Biochemist: The target is a bacterial protein with an Activator of Hsp90 ATPase homologue 1/2-like C-terminal domain: MENSIHINTNIPAEPESVWQAITNPEHLNQIFEELQCHCEWTVGTKIQFTRQQDEHDLVVEKGEVIRVSAQNLLEYTSFPTQMGIEDDLENYIVVCYILLDNYDGTTHLSITQKGYNYVEGGLDRYIAAQKSWKKYLPKLIEHASNLNIKSKA

The starting nanobody, numbered sequentially rather than by an antibody scheme, is: QVQLVESGGGLVQAGGSLRLSCAASGFTFEILSTYWYRQAPGKEREWVAAIKYLTGTIRYADSVKGRFTISRDNAKNTVYLQMNSLKPEDTAVYYCNVLVQVGPTMYVGYWGQGTQVTVSA

Predicted structure:
């Protein structure tokens, strides 16, 4: 049995608002408590997430964009830079967000994280990710709901 | 305000014992693991021991296996390093390092200020 994150939820917000919540650095900063996002969100570009520690930005996650379709799909590789594991491709997982418009002012969000069976420390990383989403999924939903941005505007 | 405070260092004769403590306070994020490192004068910092909270995994560097024991308080805010059969080669500043989860795929490490251990011949 493969250890993978699979979250499916309906968000009372249009796809544009959900998309902003998962891609816009200002919103990511608020949802994930001072997280700084450095990414263009275009295929093949590098991703860096940083946090302020002492007098400098500490890179806490890096990866590369695999696929992107605005308001529909975001997929990227993910590597935790602070865990003391080797920065080899075998140690990257894949994160994927899929947004489906319900056409009633709400959006279906699917979050998957795959690859934990193949990475160093994968069981610990998987269990930690499950616990962490219990904290952050409600914050993501609430933030996206408050944005209330219409896709036709 | 996050604090990591090592204590329990000191001067001890070869063959003796010391118990180091790493007390964590002020963390708003969940601590996932604690590591002990040490650094002798003129040398690079080296890993000594680890305890991983979610799986209960404990590991030691070869140089300290059988002599050092890492353990965690039931209150879950303090980790210990019991050091037995100490040798002059164990002389170093000992640091604790905690790994904290700050997101579903993100972690941060925090370091203490260190505690000196000196083992005399």
């Amino acid at each position: 049995m493969e250890n993978s994150i699979h979250i499916n939820t309906n968000i009372p917000a249009e796809p544009e608002s959900v998309w902003q919540a998962i891609t816009n650095p200002e919103h990511l900063n608020q949802i994930f408590e001072e997280l700084q996002c450095h990414c263009e969100w275009t295929v093949g570009t590098k991703i860096q997430f940083t946090r302020q520690q002492d007098e400098h930005d500490l890179v806490v996650e890096k990866g590369e964009v695999i696929r992107v379709s605005a308001q529909n799909l975001l997929e990227y590789t993910s590597f935790p830079t602070q865990m003391g594991i080797e920065d080899d491709l075998e140690n990257y997982i894949v994160v994927c967000y899929i947004l489906l418009d319900n056409y009633d002012g709400t959006t279906h969000l699917s979050i998957t994280q795959k690859g934990y069976n193949y990475v160093e420390g994968g069981l610990d990383r998987y269990i930690a990710a499950q616990k962490s989403w219990k904290k952050y999924l409600p914050k993501l939903i609430e933030h996206a709901s408050n944005l209330n941005i219409k896709s036709k505007a | 305000q996050v604090q990591l405070v090592e204590s329990g260092g000191g001067l001890v004769q070869a063959g003796g014992s010391l118990r180091l403590s790493c007390a964590a306070s002020g963390f708003t994020f969940e601590i996932l693991s604690t590591y002990w490192y040490r650094q002798a004068p003129g040398k690079e910092r080296e890993w000594v021991a680890a305890i991983k909270y979610l799986t209960g995994t404990i590991r030691y560097a070869d140089s300290v296996k059988g002599r050092f024991t890492i353990s965690r308080d039931n209150a879950k805010n303090t980790v210990y390093l019991q050091m037995n059969s100490l040798k002059p080669e164990d002389t170093a500043v000992y640091y604790c390092n905690v790994l904290v989860q700050v997101g579903p795929t993100m972690y941060v490490g925090y370091w203490g200020q260190g505690t000196q251990v000196t083992v005399s011949a």

Where does it sit?

Structural biologist: Its CDR2 lies along the target helix carrying Asp124 and Ala128. CDR3 reaches between that helix and the strand bearing Val60 and Glu61, near the target's Phe32, Trp133 and Met83. Every structure and binding verdict here is computed, not measured.

Biochemist: Take tryptophan in place of Glu30 and tyrosine in place of Thr105. Glu30 forms a salt bridge with target Lys131, and Thr105 hydrogen-bonds to target Glu61. Do these edits sacrifice predicted binding strength?

Structural biologist: Yes, strength is sacrificed. Trp30 still touches Lys131, and Tyr105 reaches target Tyr76 and Val95, but both original polar bonds vanish. The added bulk apparently doesn't compensate.

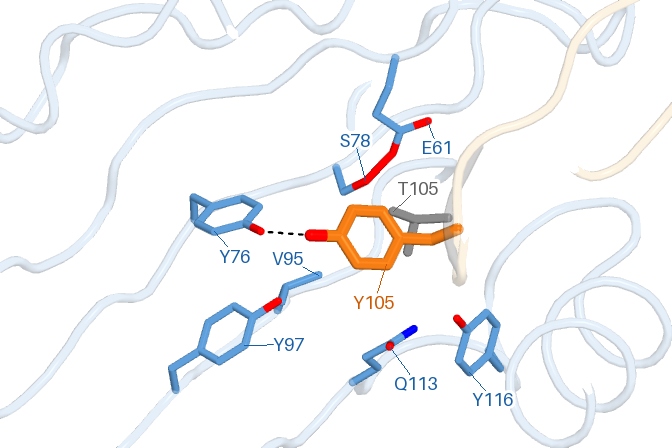
Tyrosine in place of Thr105 near target Glu61 and Tyr76, with the old side chain gray, the new one orange and target residues blue. Each close-up shows one of several predicted models, with close polar atoms joined by dashes; some don't hold up in repeat predictions, and the text doesn't count them.

Biochemist: Consider aspartate in place of Glu30, leucine in place of Pro104 and glutamate in place of Tyr107. Glu30 pairs with Lys131, Pro104 nestles among target Phe32, Trp133 and Tyr136, and Tyr107 rests on target Pro80 and Met83. Does modelled binding weaken or strengthen?

Structural biologist: It weakens greatly, and no reliable placement emerges. Disturbing two hydrophobic contacts together may be too much.

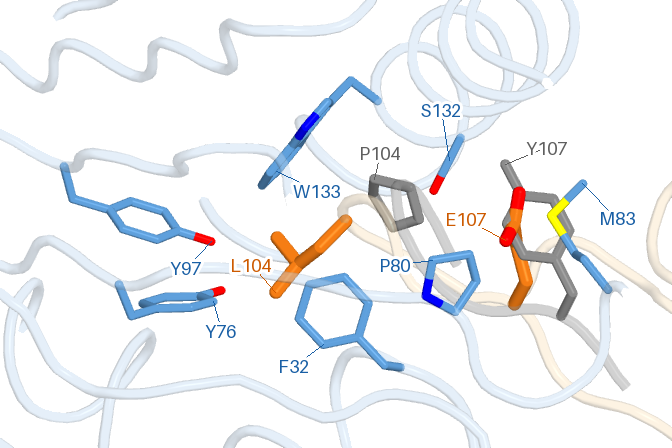
Leucine in place of Pro104 and glutamate in place of Tyr107, with target Phe32, Trp133, Pro80 and Met83.

Biochemist: I'm curious about leucine in place of Pro104, in that aromatic pocket, with lysine in place of Tyr110, which grazes target Gln53. Is the target predicted to be held more firmly?

Structural biologist: No, far less firmly, again without a dependable pose. I suspect proline's compact ring both fits the pocket and shapes the loop, though neither edit is isolated.

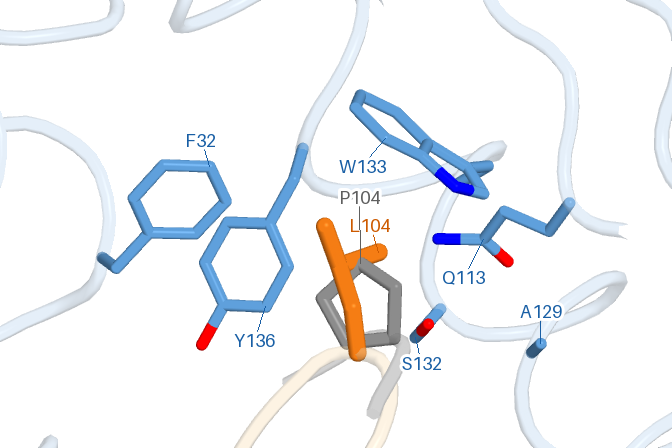
Leucine in place of Pro104, with target Phe32, Trp133 and Tyr136.

Biochemist: Take serine in place of Thr55, alanine in place of Gly109, and aspartate in place of both Tyr107 and Tyr110. Thr55 hydrogen-bonds to target Asp124, Tyr107 covers Met83, and Gly109 and Tyr110 meet Gln53. Would this variant outcompete the baseline?

Structural biologist: No, it is predicted to lose. The pose shifts, and Asp107 trades Pro80 and Met83 for a salt bridge with target Arg51. Ser55 and Ala109 retain hydrogen bonds, but Asp110 lands near target Asp54, where like charges probably repel.

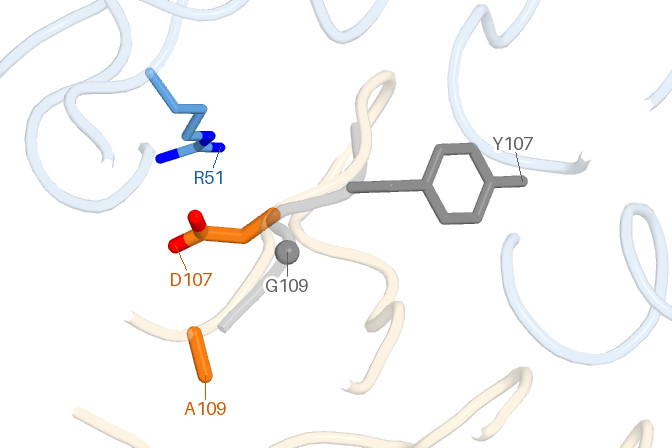
Aspartate in place of Tyr107 and alanine in place of Gly109 near target Arg51, with the old binder laid onto the new pose.

Biochemist: Assume tyrosine in place of Phe29, histidine in place of Thr55 and glutamate in place of Tyr107. The originals touch target Glu33, Asp124 and the Pro80–Met83 patch, respectively. Is binding predicted to drop?

Structural biologist: Yes, sharply. Tyr29 gains a hydrogen bond to Glu33, but His55 loses the one to Asp124, and Glu107 leaves Pro80. A carboxylate likely suits that nonpolar patch poorly.

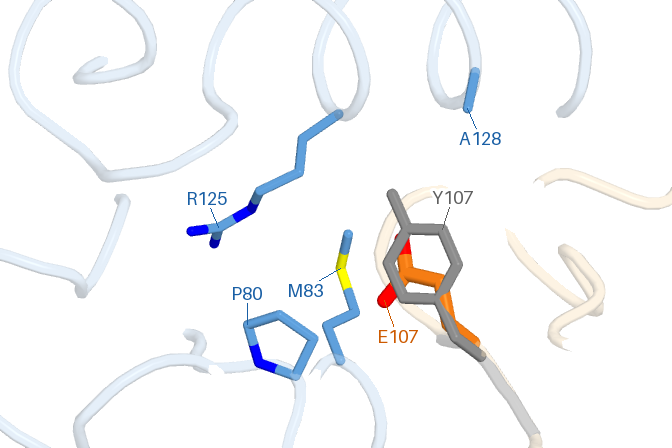
Glutamate in place of Tyr107, with target Pro80 and Met83.

Biochemist: Now histidine in place of Thr55, phenylalanine in place of Pro104, tryptophan in place of Tyr107 and tyrosine in place of Val108. The first three meet Asp124, the aromatic pocket and Met83; Val108 skims target Leu58 and Val60. Would expected binding rise or fall?

Structural biologist: Fall, a long way. No convincing complex forms, perhaps because so many larger rings crowd the site.

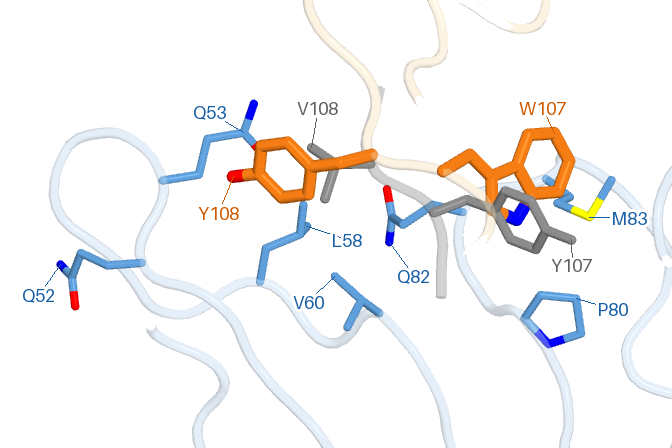
Tryptophan in place of Tyr107 and tyrosine in place of Val108 near target Val60 and Met83, with the variant laid onto the earlier pose.

Biochemist: Take tyrosine in place of Leu54, asparagine in place of Gln101, isoleucine in place of Val102 and leucine in place of Val108. Leu54 touches target Ile127 and Ala128, Gln101 Ala128 and Ser132, and Val102 Arg51 and Tyr136; Val108 is peripheral. Is predicted strength sacrificed?

Structural biologist: No, it improves, and these edits enter the baseline. Tyr54 extends along the helix to Lys131, Asn101 stays against Ala128, and Ile102 meets Val60 while keeping its backbone bond to Tyr136. Leu108 remains peripheral. Better surface coverage may explain the shared gain.

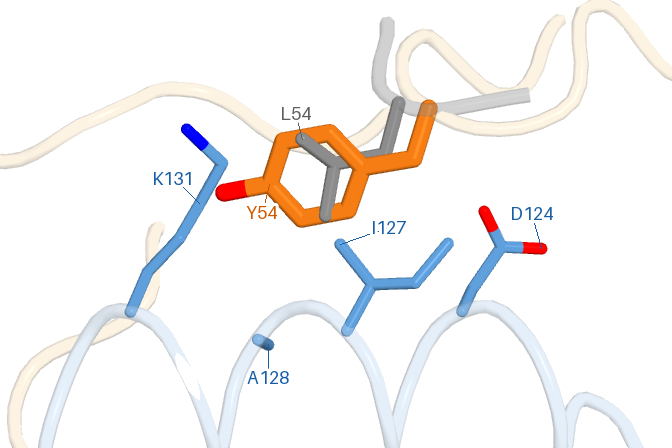
Tyrosine in place of Leu54, with target Ile127, Ala128 and Lys131.

Biochemist: What about aspartate in place of Arg59, which has no consistent partner, and valine in place of Leu99, which touches target Gln82 and Met83? Does modelled binding weaken or strengthen?

Structural biologist: It strengthens, so both carry forward. Asp59 finds no partner either, and Val99 keeps only Met83. The nanobody's Leu32 now reaches Met83 and Asp124, and its Tyr54 backbone bonds to Asp124. Perhaps the smaller valine lets neighbors settle closer.

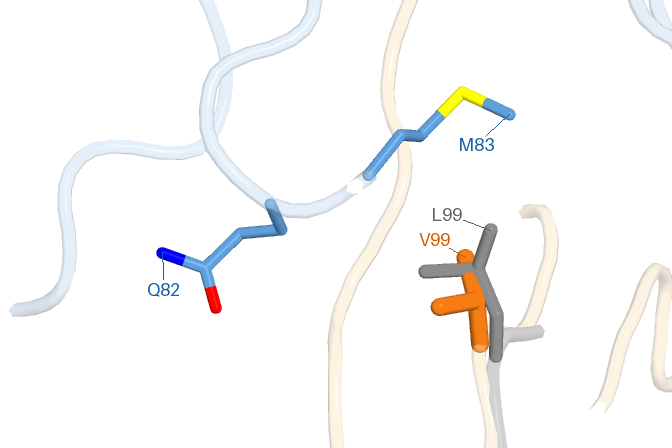
Valine in place of Leu99, with target Gln82 and Met83.

Biochemist: I wonder about methionine in place of Ile102, arginine in place of Tyr107 and glutamine in place of Tyr110. The originals lie against Val60, Pro80 and Met83, and Gln53, respectively. Is the predicted hold firmer?

Structural biologist: No, much looser, with no trustworthy pose. Charge replacing the ring at 107 is a plausible contributor.

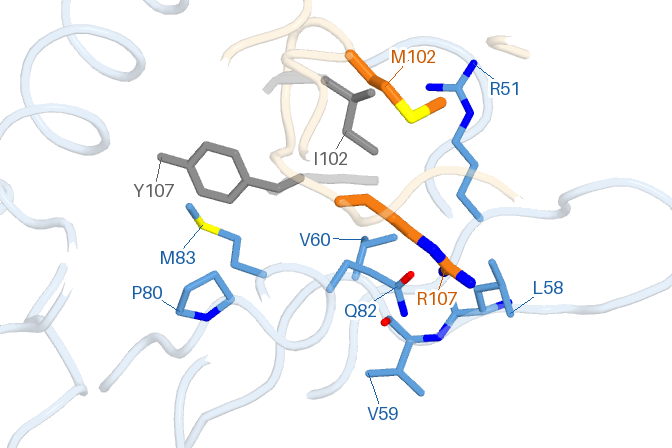
Arginine in place of Tyr107 and methionine in place of Ile102 near target Val60 and Met83, with the variant laid onto the earlier pose.

Biochemist: Take arginine in place of Phe29, threonine in place of Tyr53, lysine in place of Tyr54 and glutamate in place of Thr55. Phe29 now touches Arg51, Tyr53 brushes Asp124, and Tyr54 and Thr55 line the helix. Would this outcompete the baseline?

Structural biologist: No, it would be expected to lose badly. Arg29 pairs with Glu33 but approaches target Arg51 and Lys135. Lys54 sits near Lys131, and Glu55 near Asp124, so repulsion is a likely cause.

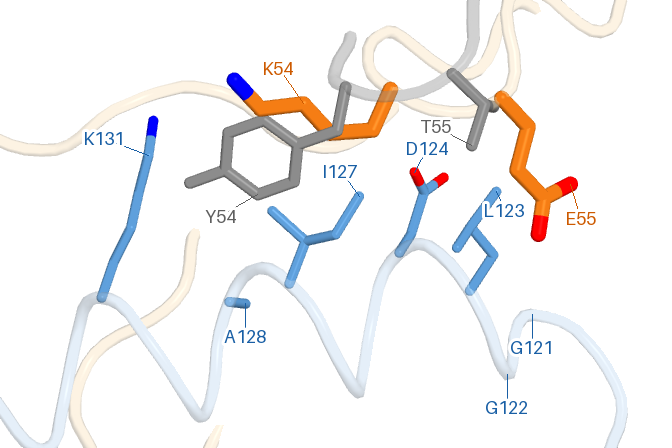
Lysine in place of Tyr54 and glutamate in place of Thr55, with target Asp124 and Lys131.

Biochemist: Assume tyrosine in place of Lys52, serine in place of Tyr53 and arginine in place of Asp59. Lys52 touches Asp124, Tyr53 only brushes it, and Asp59 has no partner. Is binding predicted to drop?

Structural biologist: No, it's predicted to rise, and all three join the baseline. Tyr52 spans target Met83, Gly121 and Asp124, the restored Arg59 forms a salt bridge with target Glu120, and Ser53 stays marginal. The nanobody's Tyr35 also engages Met83 and Gly84. The new ring plausibly links the target's loop and helix.

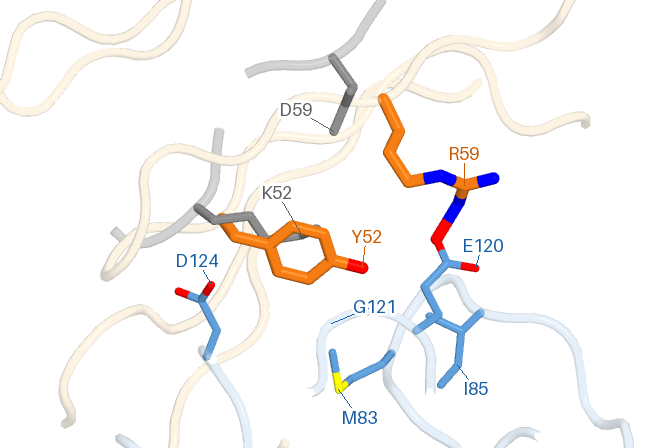
Tyrosine in place of Lys52 and arginine in place of Asp59, with target Met83, Glu120, Gly121 and Asp124.

Biochemist: Consider lysine in place of Tyr52, which spans Met83 to Asp124, and phenylalanine in place of Tyr107, on Pro80 and Met83. Would that raise or lower expected binding?

Structural biologist: Lower it. Phe107 keeps its patch and adds target Arg125 and Ala128, but Lys52 reaches only Asp124, and the nanobody's Tyr35 leaves Gly84. That points toward the lost ring at 52, without clearing Phe107.

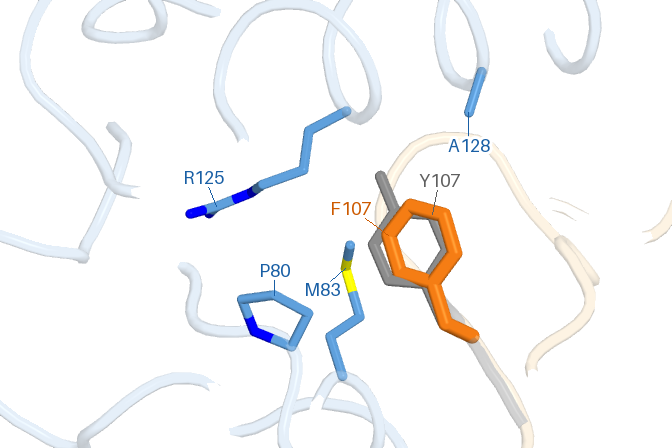
Phenylalanine in place of Tyr107, with target Pro80, Met83, Arg125 and Ala128.

Biochemist: Take proline in place of Tyr54, phenylalanine in place of Arg59, arginine in place of Tyr107 and threonine in place of Leu108. The originals meet the helix, Glu120, Met83 and, faintly, Gln53. Does this sacrifice predicted strength?

Structural biologist: Yes, heavily. Pro54 loses Ala128, Lys131 and the backbone bond to Asp124, while Phe59 loses Glu120. Arg107 keeps its patch and Thr108 hydrogen-bonds to Gln53, apparently too little to offset the reduced helix contact.

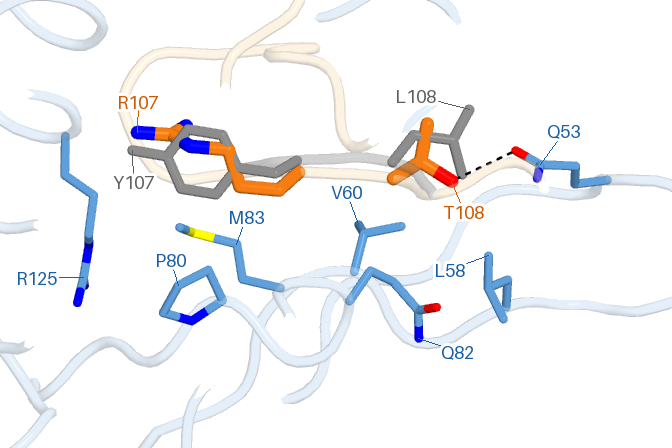
Arginine in place of Tyr107 and threonine in place of Leu108, with target Gln53, Pro80 and Met83.

Biochemist: How about alanine in place of Tyr52, serine in place of Asn97 and tryptophan in place of Gly103? Tyr52 links Met83 and Asp124, Asn97 grazes Gln82, and Gly103's backbone bonds to target Ser132. Weaker or stronger in the model?

Structural biologist: Much weaker. Ala52 hardly reaches Asp124, and Ser97 has no partner. Trp103 meets target Phe32, Leu35 and Tyr136 but gives up the Ser132 bond. Lost coverage at 52 and bulk at 103 could both contribute.

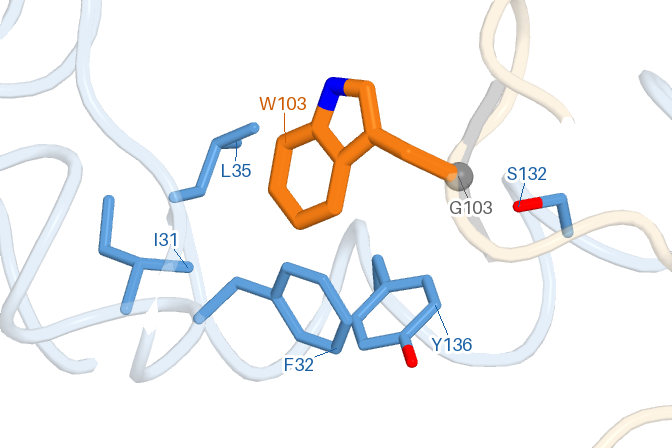
Tryptophan in place of Gly103, with target Phe32, Leu35, Ser132 and Tyr136.

Biochemist: I'm curious about histidine in place of Tyr52, isoleucine in place of Thr105, valine in place of Leu108 and glutamine in place of Tyr110. The originals meet Met83 and Asp124, Glu61, the fringe near Leu58, and Gln53. Is the predicted hold firmer?

Structural biologist: No, far less firm. His52 retains only Asp124, Ile105 touches Glu61 but cannot hydrogen-bond to it, and Gln110 leaves Gln53. Val108 stays marginal. Those losses probably add up.

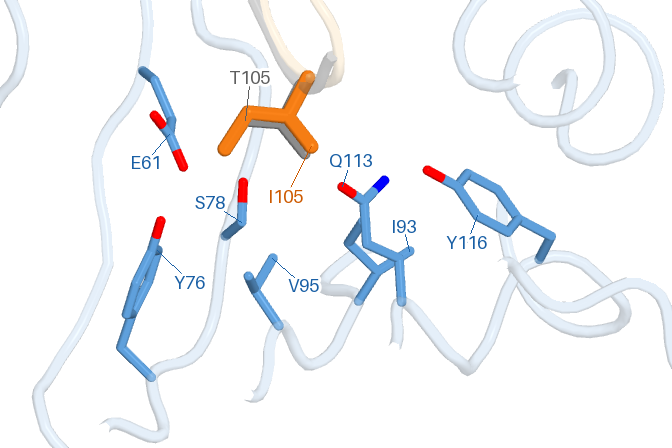
Isoleucine in place of Thr105, with target Glu61 and Val95.

Biochemist: Take aspartate in place of Phe29, isoleucine in place of Thr57, threonine in place of Ile58 and alanine in place of Gly103. Phe29 touches Arg51, Gly103 bonds to Ser132, and the others lack regular partners. Would this outcompete the baseline?

Structural biologist: Plausibly not; the predictions are evenly matched, so the baseline stays. Positions 29, 57 and 58 make no lasting contact, and Ala103 loses the Ser132 bond. That bond seems dispensable here, and a methyl tolerable.

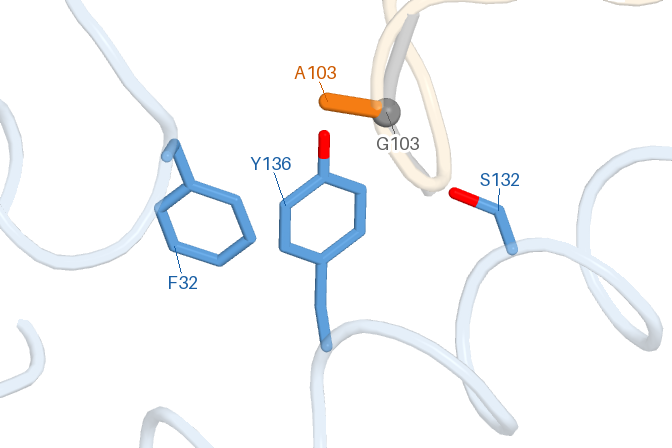
Alanine in place of Gly103, with target Phe32, Ser132 and Tyr136.

Biochemist: Assume histidine in place of Phe29, against Arg51, and isoleucine in place of Arg59, paired with Glu120. Is binding predicted to drop?

Structural biologist: No, it's predicted to stay about level, and the baseline stands. His29 only brushes Glu33 and Arg51, while Ile59 touches Glu120 without a salt bridge. Neither original interaction looks essential.

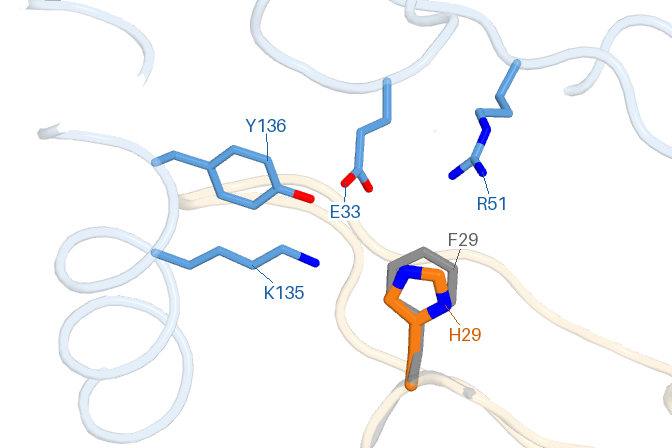
Histidine in place of Phe29, with target Glu33 and Arg51.

Biochemist: Which design comes out best?

Structural biologist: The one carrying Tyr52, Ser53, Tyr54, Val99, Asn101, Ile102 and Leu108, with Arg59 restored. It has a confidently modelled interface and is predicted to bind far better than the start: QVQLVESGGGLVQAGGSLRLSCAASGFTFEILSTYWYRQAPGKEREWVAAIYSYTGTIRYADSVKGRFTISRDNAKNTVYLQMNSLKPEDTAVYYCNVVVNIGPTMYLGYWGQGTQVTVSA

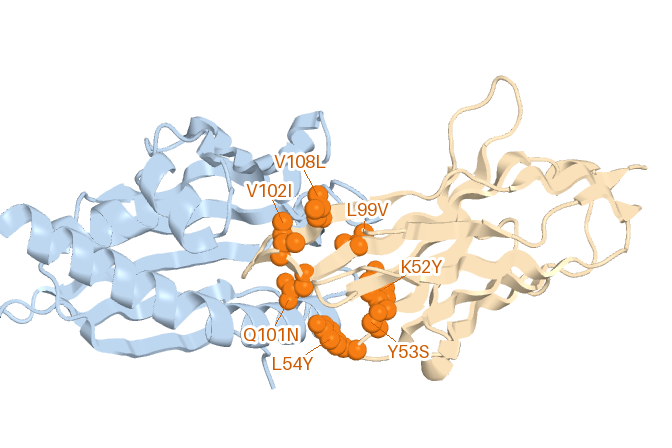
The final complex, with the target pale blue, the nanobody pale orange and side chains that differ from the start as orange spheres.

Biochemist: So what does this target want from a binder?

Structural biologist: The edits come in groups, so individual preferences are inferred. In CDR2, the predictions favor tyrosine at 52 between target Met83 and Asp124, tyrosine at 54 along the helix, and threonine at 55 bonding to Asp124. In CDR3, they favor compact proline at 104 against target Phe32 and Trp133, threonine at 105 for Glu61, and tyrosine at 107 over Pro80 and Met83. Aliphatic side chains suit 99 and 102, and the unedited Met106 covers target Leu35 and Val60.

The nanobody's positions 29, 57, 58 and 59 look more forgiving. The predictions disfavor bulk at 103 through 105, charge at 107, and like charges facing the target's Asp124 or Lys131.